# Mutating a minibinder against an archaeal ArsR family transcriptional regulator

The target was an ArsR family transcriptional regulator from Archaea.

Target sequence: MTLERFNLIRSKKIGKTLHYFITDVSEDYDQFKIIFLNPLIPKILEEFFKDELIKVSTIGKALDMYSGTILYHIKKMKELDLLKSAKNQVGKKIHLVNIELLKRYNDYFKEPDFSILLKGL

Starting binder: MRVLIYLNGENFQVEVYRPDGELTKVIYIPKYFSARRVLNVLREILGRELSERELRELAAAAMAIREGRIPRYVLLVPQ

This is the structural model for those sequences.
């Protein structure tokens, strides 16, 4: 599932004219709205944005969370394409925040405000 | 070309006309969208045809229309 689907522009040709409809994106955004009800999710994303190599235990200490809880949230964020795992050139695991998705989310919903991450674009 | 924008019920209605008068595109944008959301929609659909200044001009016009300051707006785009 890609970021482009959140900007649900649909078109229909009627005669020679192309009609564009912007659907209410509530269905595609429901899972995002649900996960963002937890105020710690934006904070976890900020930690990975600041340091792609940050360890889960370090995030847990910073946010007063158990590592197992953070791992559960990482799994959910990957399922929603908010976060990607990769390896750097030396084989170390990194986590990449999907800034494009957060930008499109804030185009439609003001909360959470991801503006600090979006300003870097 | 000409780009006309006005409020039609619950939507901003944006109409794009060729110089010969042929209607080529109609865009329906929910009226509760912020200026930023209106701008993003217009950029995605018309960004190859309009400059950033022209896109911002239309988004500002949408806000003025919603506030009741003008009933419609026409953007004349030089060819």

All structures and binding outcomes here were predicted by computer, not measured.

## The third strand and its flanking loops

The first design changed the binder's tyrosine 28 to asparagine and isoleucine 29 to threonine. Predicted affinity went down. Tyr28, on the third strand, had hydrogen-bonded to target His19 and lain against His19 and Phe21, while Ile29 only grazed target Ile22. The variant could not be reliably placed, but losing the aromatic ring plausibly cost packing.

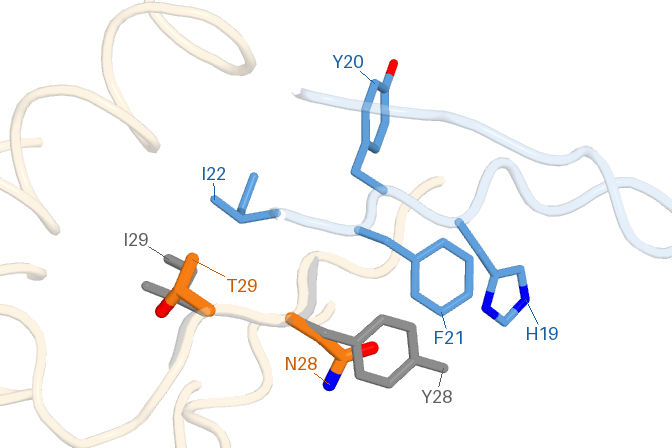
Tyrosine 28 to asparagine and isoleucine 29 to threonine on the earlier pose, with old side chains gray, new ones orange and target His19 to Ile22 blue. Throughout, dashed lines are the polar contacts of just the one model drawn; only those that persist from model to model count as bonds in the text.

The starting binder was next changed by lysine 25 to tyrosine and phenylalanine 33 to glutamine, and modelled binding weakened. Lys25, on the same strand, had rested against target Tyr20, and loop residue Phe33 against target Ile22. With the new pose uncertain, neither mutation could be singled out.

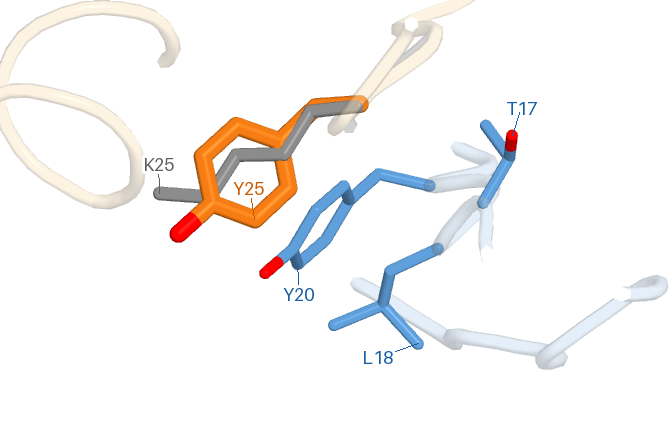
Lysine 25 to tyrosine on the earlier pose, beside target Thr17, Leu18 and Tyr20.

Tyrosine 32 to glutamate and arginine 36 to glutamate, placed in the incumbent (the best design so far), left predicted binding about where it was. Loop residue Tyr32 and first-helix residue Arg36 had only brushed target Asp24 and Asp107, respectively, perhaps too lightly for charge to matter. No dependable pose emerged, and neither mutation was kept.

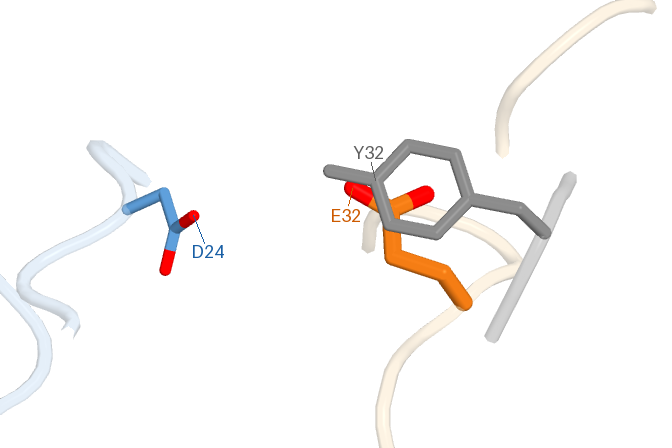
Tyrosine 32 to glutamate, with target Asp24.

After glutamate 22 to aspartate and leucine 23 to asparagine, computed affinity was lower. In the loop before the third strand, Glu22 had skimmed target Lys16, while Leu23 packed against target Thr17 and made a backbone hydrogen bond to it. The new contacts were unresolved, but polar asparagine may have replaced that packing poorly.

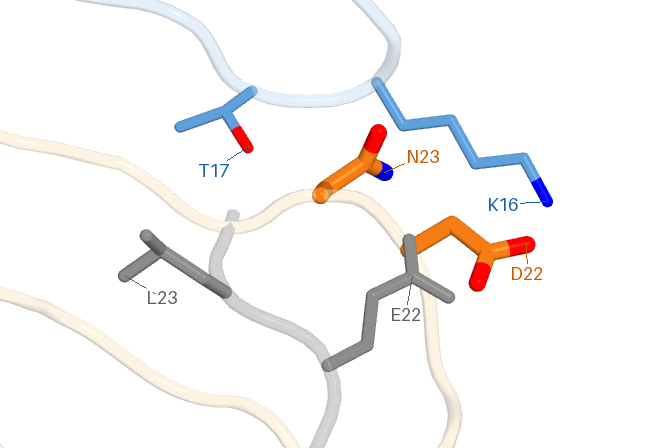
Glutamate 22 to aspartate and leucine 23 to asparagine on the earlier pose, near target Lys16 and Thr17.

As for leucine 23 to glutamine with proline 30 to phenylalanine, predicted binding went down. Leu23 had met target Thr17, and Pro30, ending the third strand, had met target Ile22. Lost hydrophobic contact or crowding by the ring could explain this, though the variant had no reliable placement.

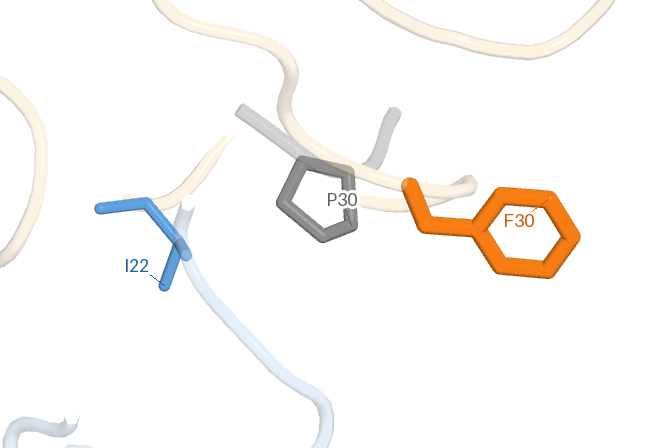
Proline 30 to phenylalanine on the earlier pose, beside target Ile22.

For glutamine 13 to asparagine with tyrosine 32 to histidine, the predicted effect was favorable, and this design became the incumbent. The pose shifted. On the second strand, Asn13 lightly touched target Leu37 where Gln13 had made no lasting contact, while His32 lost the brush with target Asp24. The likelier source of the gain was the binder's unchanged Asn8, which now hydrogen-bonded to the backbone of target Lys110 and Glu111 and packed against Glu111.

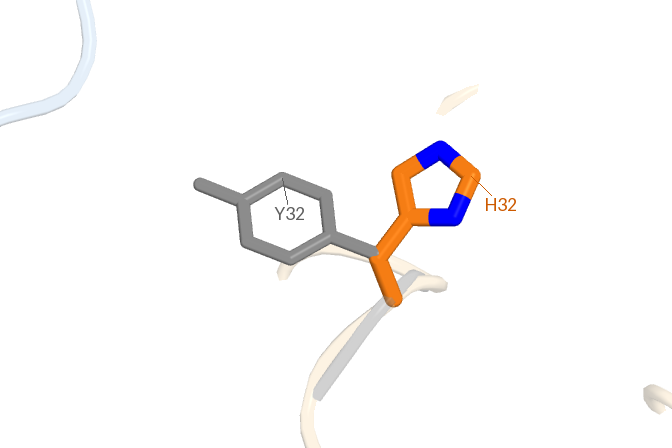
Tyrosine 32 to histidine, with the old binder laid onto the new pose.

Predicted affinity for the design adding isoleucine 27 to phenylalanine and phenylalanine 33 to tyrosine fell below the new incumbent's. Third-strand Ile27 had sat against target Tyr20, and Phe33 against target Ile22. Both replacements were larger and may have fitted poorly, but no trustworthy pose showed this.

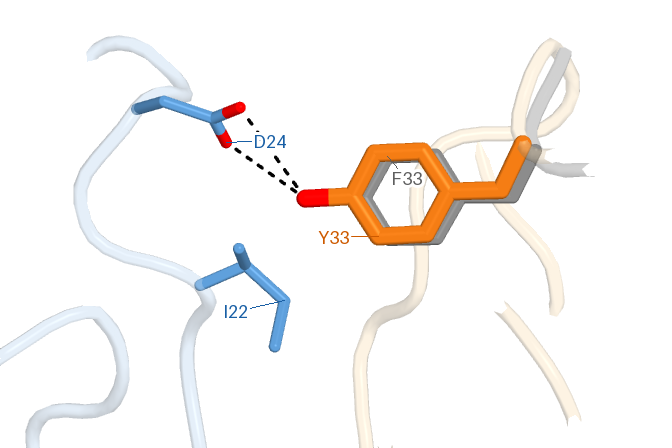
Phenylalanine 33 to tyrosine, with target Ile22 and Asp24.

## The second strand and first helix

The incumbent was changed by asparagine 11 to alanine and glutamate 44 to tyrosine, which impaired modelled binding. Second-strand Asn11 had hydrogen-bonded to target Lys33, and Glu44 on the helix had leaned on target Ile9. The variant's pose was uncertain, but alanine's side chain cannot form that bond.

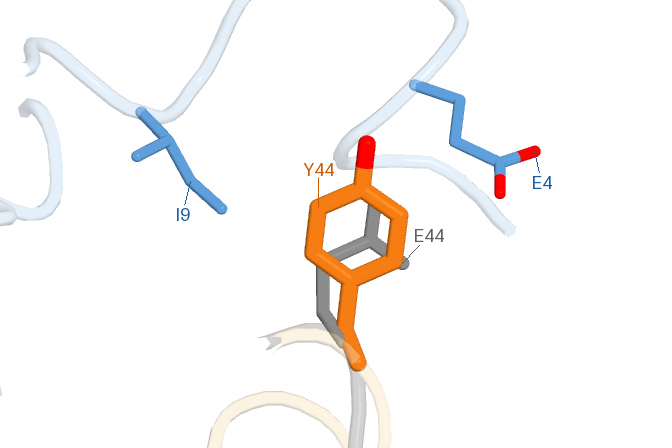
Glutamate 44 to tyrosine, with target Glu4 and Ile9.

Asparagine 11 to serine and glutamate 44 to arginine, placed in the incumbent, shifted predicted binding unfavorably. Serine may have been too short to reach target Lys33, while arginine reversed the charge beside target Ile9. Again there was no firm pose, and the two effects could not be separated.

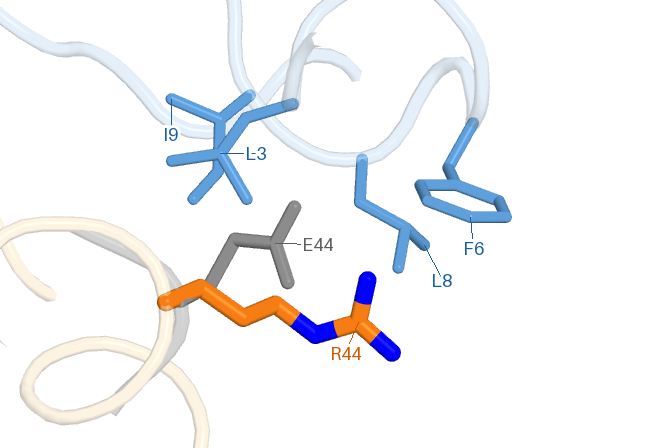
Glutamate 44 to arginine, with target Leu3, Phe6, Leu8 and Ile9.

## Around target Thr17, Tyr20 and Leu37

After lysine 25 to arginine and valine 26 to isoleucine, expected affinity was far lower. Lys25 had lain against target Tyr20. Val26 had paired its backbone with target Leu18 and Tyr20 and nestled against His19 and Leu37. The variant could not be confidently positioned; possibly even one extra carbon there disturbed the strand pairing.

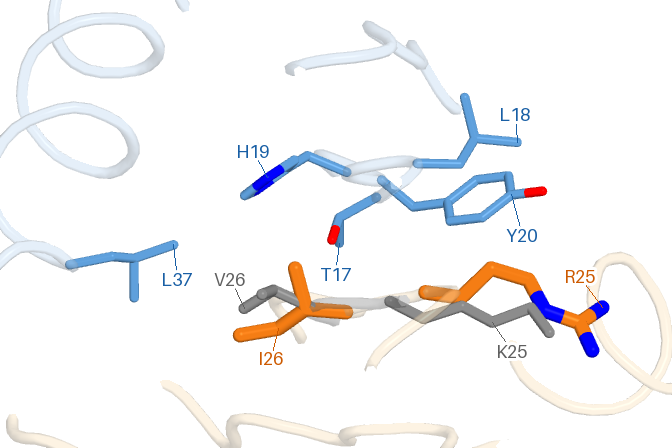
Lysine 25 to arginine and valine 26 to isoleucine, with target Thr17 to Tyr20 and Leu37.

With tyrosine 6 to phenylalanine and leucine 23 to phenylalanine, predicted binding dropped sharply. First-strand Tyr6 had only skirted target Leu37 and Glu111, whereas Leu23 packed against target Thr17. No clear pose emerged. Every Leu23 replacement had now accompanied a loss, suggesting that leucine's shape mattered, although it was never mutated alone.

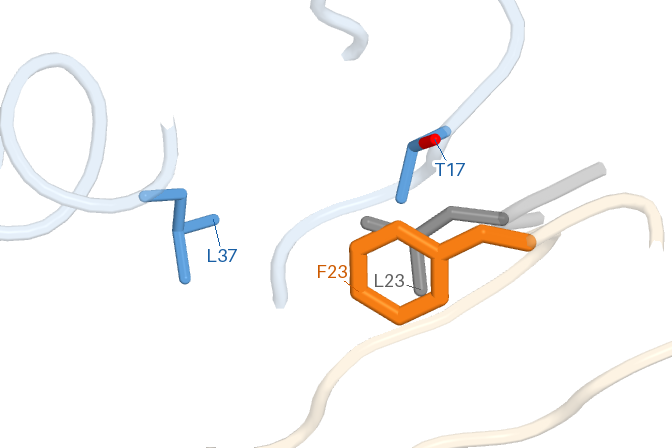
Leucine 23 to phenylalanine, with target Thr17 and Leu37.

The computed effect of glutamate 15 to arginine with isoleucine 45 to glutamate was strongly unfavorable. Second-strand Glu15 had scarcely reached target Leu37, but Ile45 on the helix had packed against target Ile9 and Tyr20. A carboxylate would probably pay to shed water in that greasy patch, though the new arrangement was unresolved.

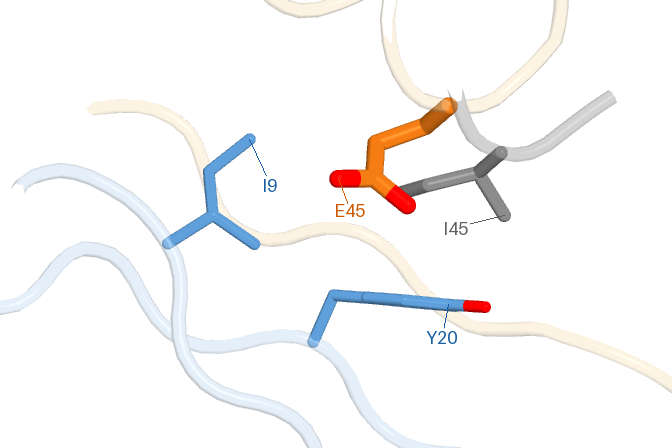
Isoleucine 45 to glutamate, with target Ile9 and Tyr20.

Predicted affinity for lysine 25 to glycine with valine 26 to isoleucine fell steeply. Glycine removed the side chain lying on target Tyr20, and isoleucine again added bulk near target His19 and Leu37. Both designs containing Ile26 fared far worse and lacked a reliable pose, which cast suspicion on it, but both had also lost Lys25.

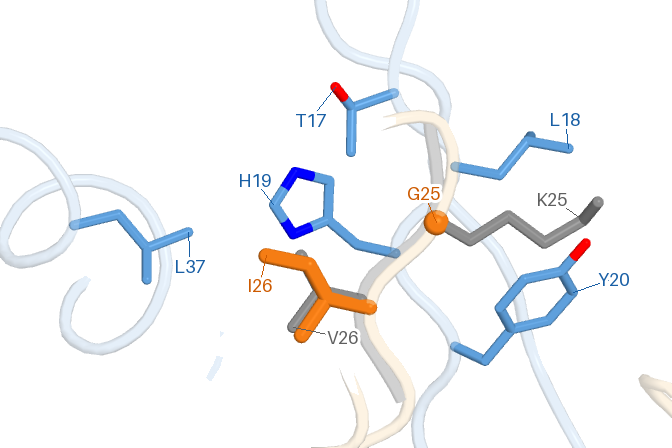
Lysine 25 to glycine and valine 26 to isoleucine, with target Thr17 to Tyr20 and Leu37.

## Around target Ile22 and Lys33

The binder was changed by asparagine 11 to glutamate and phenylalanine 33 to isoleucine. A large predicted enhancement followed, and both mutations were carried forward. Where Asn11 had offered a hydrogen bond, Glu11 formed a salt bridge with target Lys33 and packed against Lys33 and Phe109. Binder Asn8 also gained contact with target Phe109, and binder Pro30 with target Val25. Ile33 lost the contact with target Ile22, so the longer, charged Glu11 seemed the likelier contributor, though it was not tested alone.

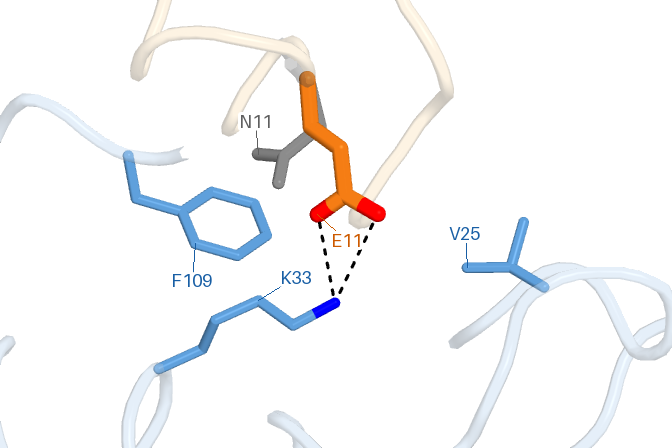
Asparagine 11 to glutamate, with target Val25, Lys33 and Phe109.

Proline 30 to threonine and lysine 31 to arginine, placed in that incumbent, shifted predicted binding favorably and were kept. Pro30 had packed against target Ile22 and Val25; Thr30 instead made a backbone hydrogen bond with Ile22 and touched target Thr23. Proline lacks a backbone NH, so replacing it may have let the strand pairing extend. Binder Tyr28 also gained a backbone bond to target Ile22, and binder Glu11 a hydrogen bond to target Thr23. Loop position 31 made no steady contact before or after.

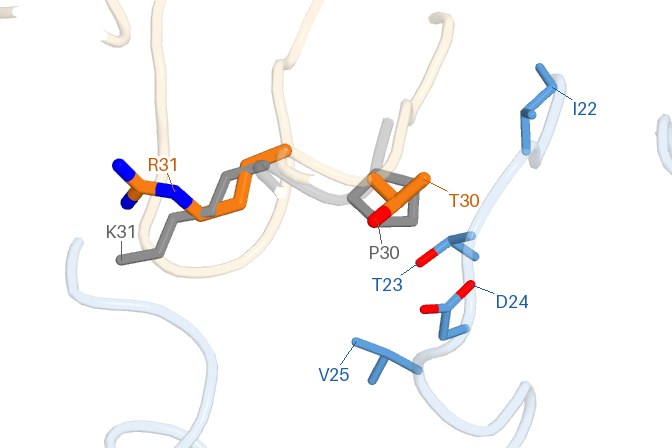
Proline 30 to threonine and lysine 31 to arginine, with target Ile22 to Val25.

After glycine 9 to glutamine and tyrosine 28 to aspartate, modelled affinity was far lower. Loop residue Gly9 had grazed target Tyr108 to Lys110, while Tyr28 packed against target His19, Phe21 and Lys33. No dependable pose remained. Losing the ring, or straining a turn that needed glycine, could each have contributed.

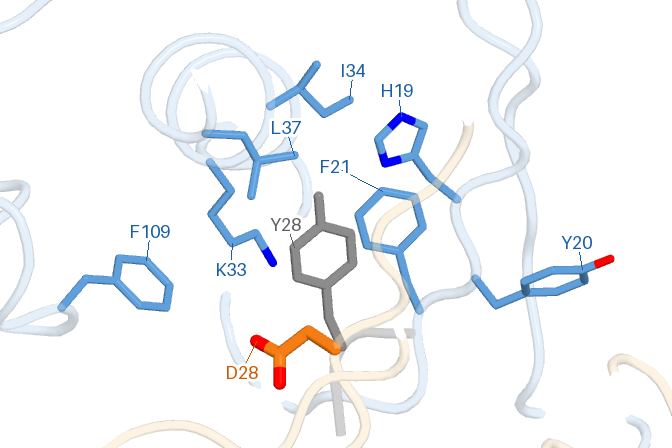
Tyrosine 28 to aspartate on the earlier pose, with target residues including His19, Phe21 and Lys33.

As for glutamate 11 to proline with glutamate 15 to aspartate, predicted binding plunged. Glu15 had only brushed target Leu37, whereas Glu11 had engaged target Thr23, Lys33 and Phe109. The pose was uncertain, but proline could not keep the salt bridge and may have distorted the second strand.

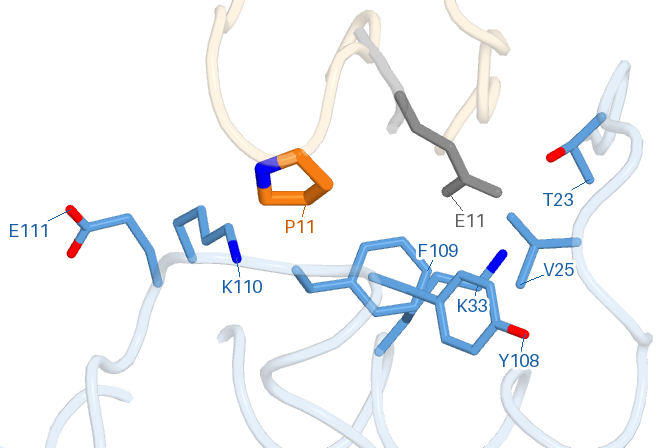
Glutamate 11 to proline on the earlier pose, with target residues including Thr23, Lys33 and Phe109.

## The whole interface

The best design overall carried Glu11, Asn13, Thr30, Arg31, His32 and Ile33, and was predicted to bind far better than the start.

Final binder: MRVLIYLNGEEFNVEVYRPDGELTKVIYITRHISARRVLNVLREILGRELSERELRELAAAAMAIREGRIPRYVLLVPQ

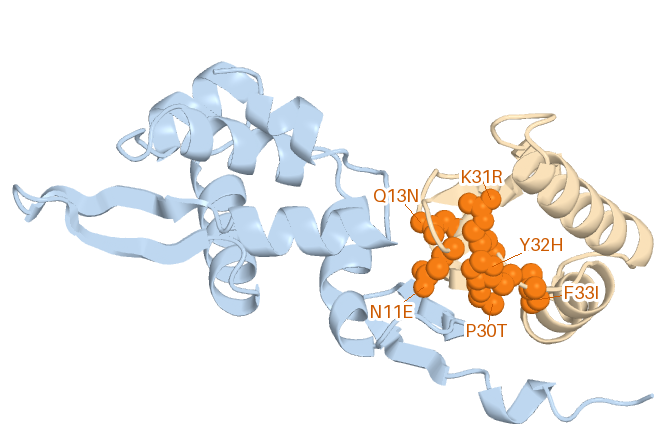
The final complex, with the target pale blue, the binder pale orange and the mutated side chains as orange spheres.

The predictions favored a binder strand paired with target Leu18 to Ile22 through the backbones of Thr24, Val26, Tyr28 and Thr30. Along it, the best design kept leucine at 23, lysine at 25, compact valine at 26, isoleucine at 27 and an aromatic tyrosine at 28. On the helix, hydrophobic Val41 covered target Ile22, Ile45 covered target Ile9 and Tyr20, and Glu44 also touched Ile9. The predictions further favored glutamate at binder position 11, facing target Lys33, with binder Asn8 and Glu10 hydrogen-bonding to the target backbone between Tyr108 and Glu111.

They disfavored designs with small polar residues at 28, charge at 45, proline at 11, extra bulk at 26 or 27, or replacements at 23, 25 or 44. Because every design carried two mutations, each of these single-position preferences remains an inference.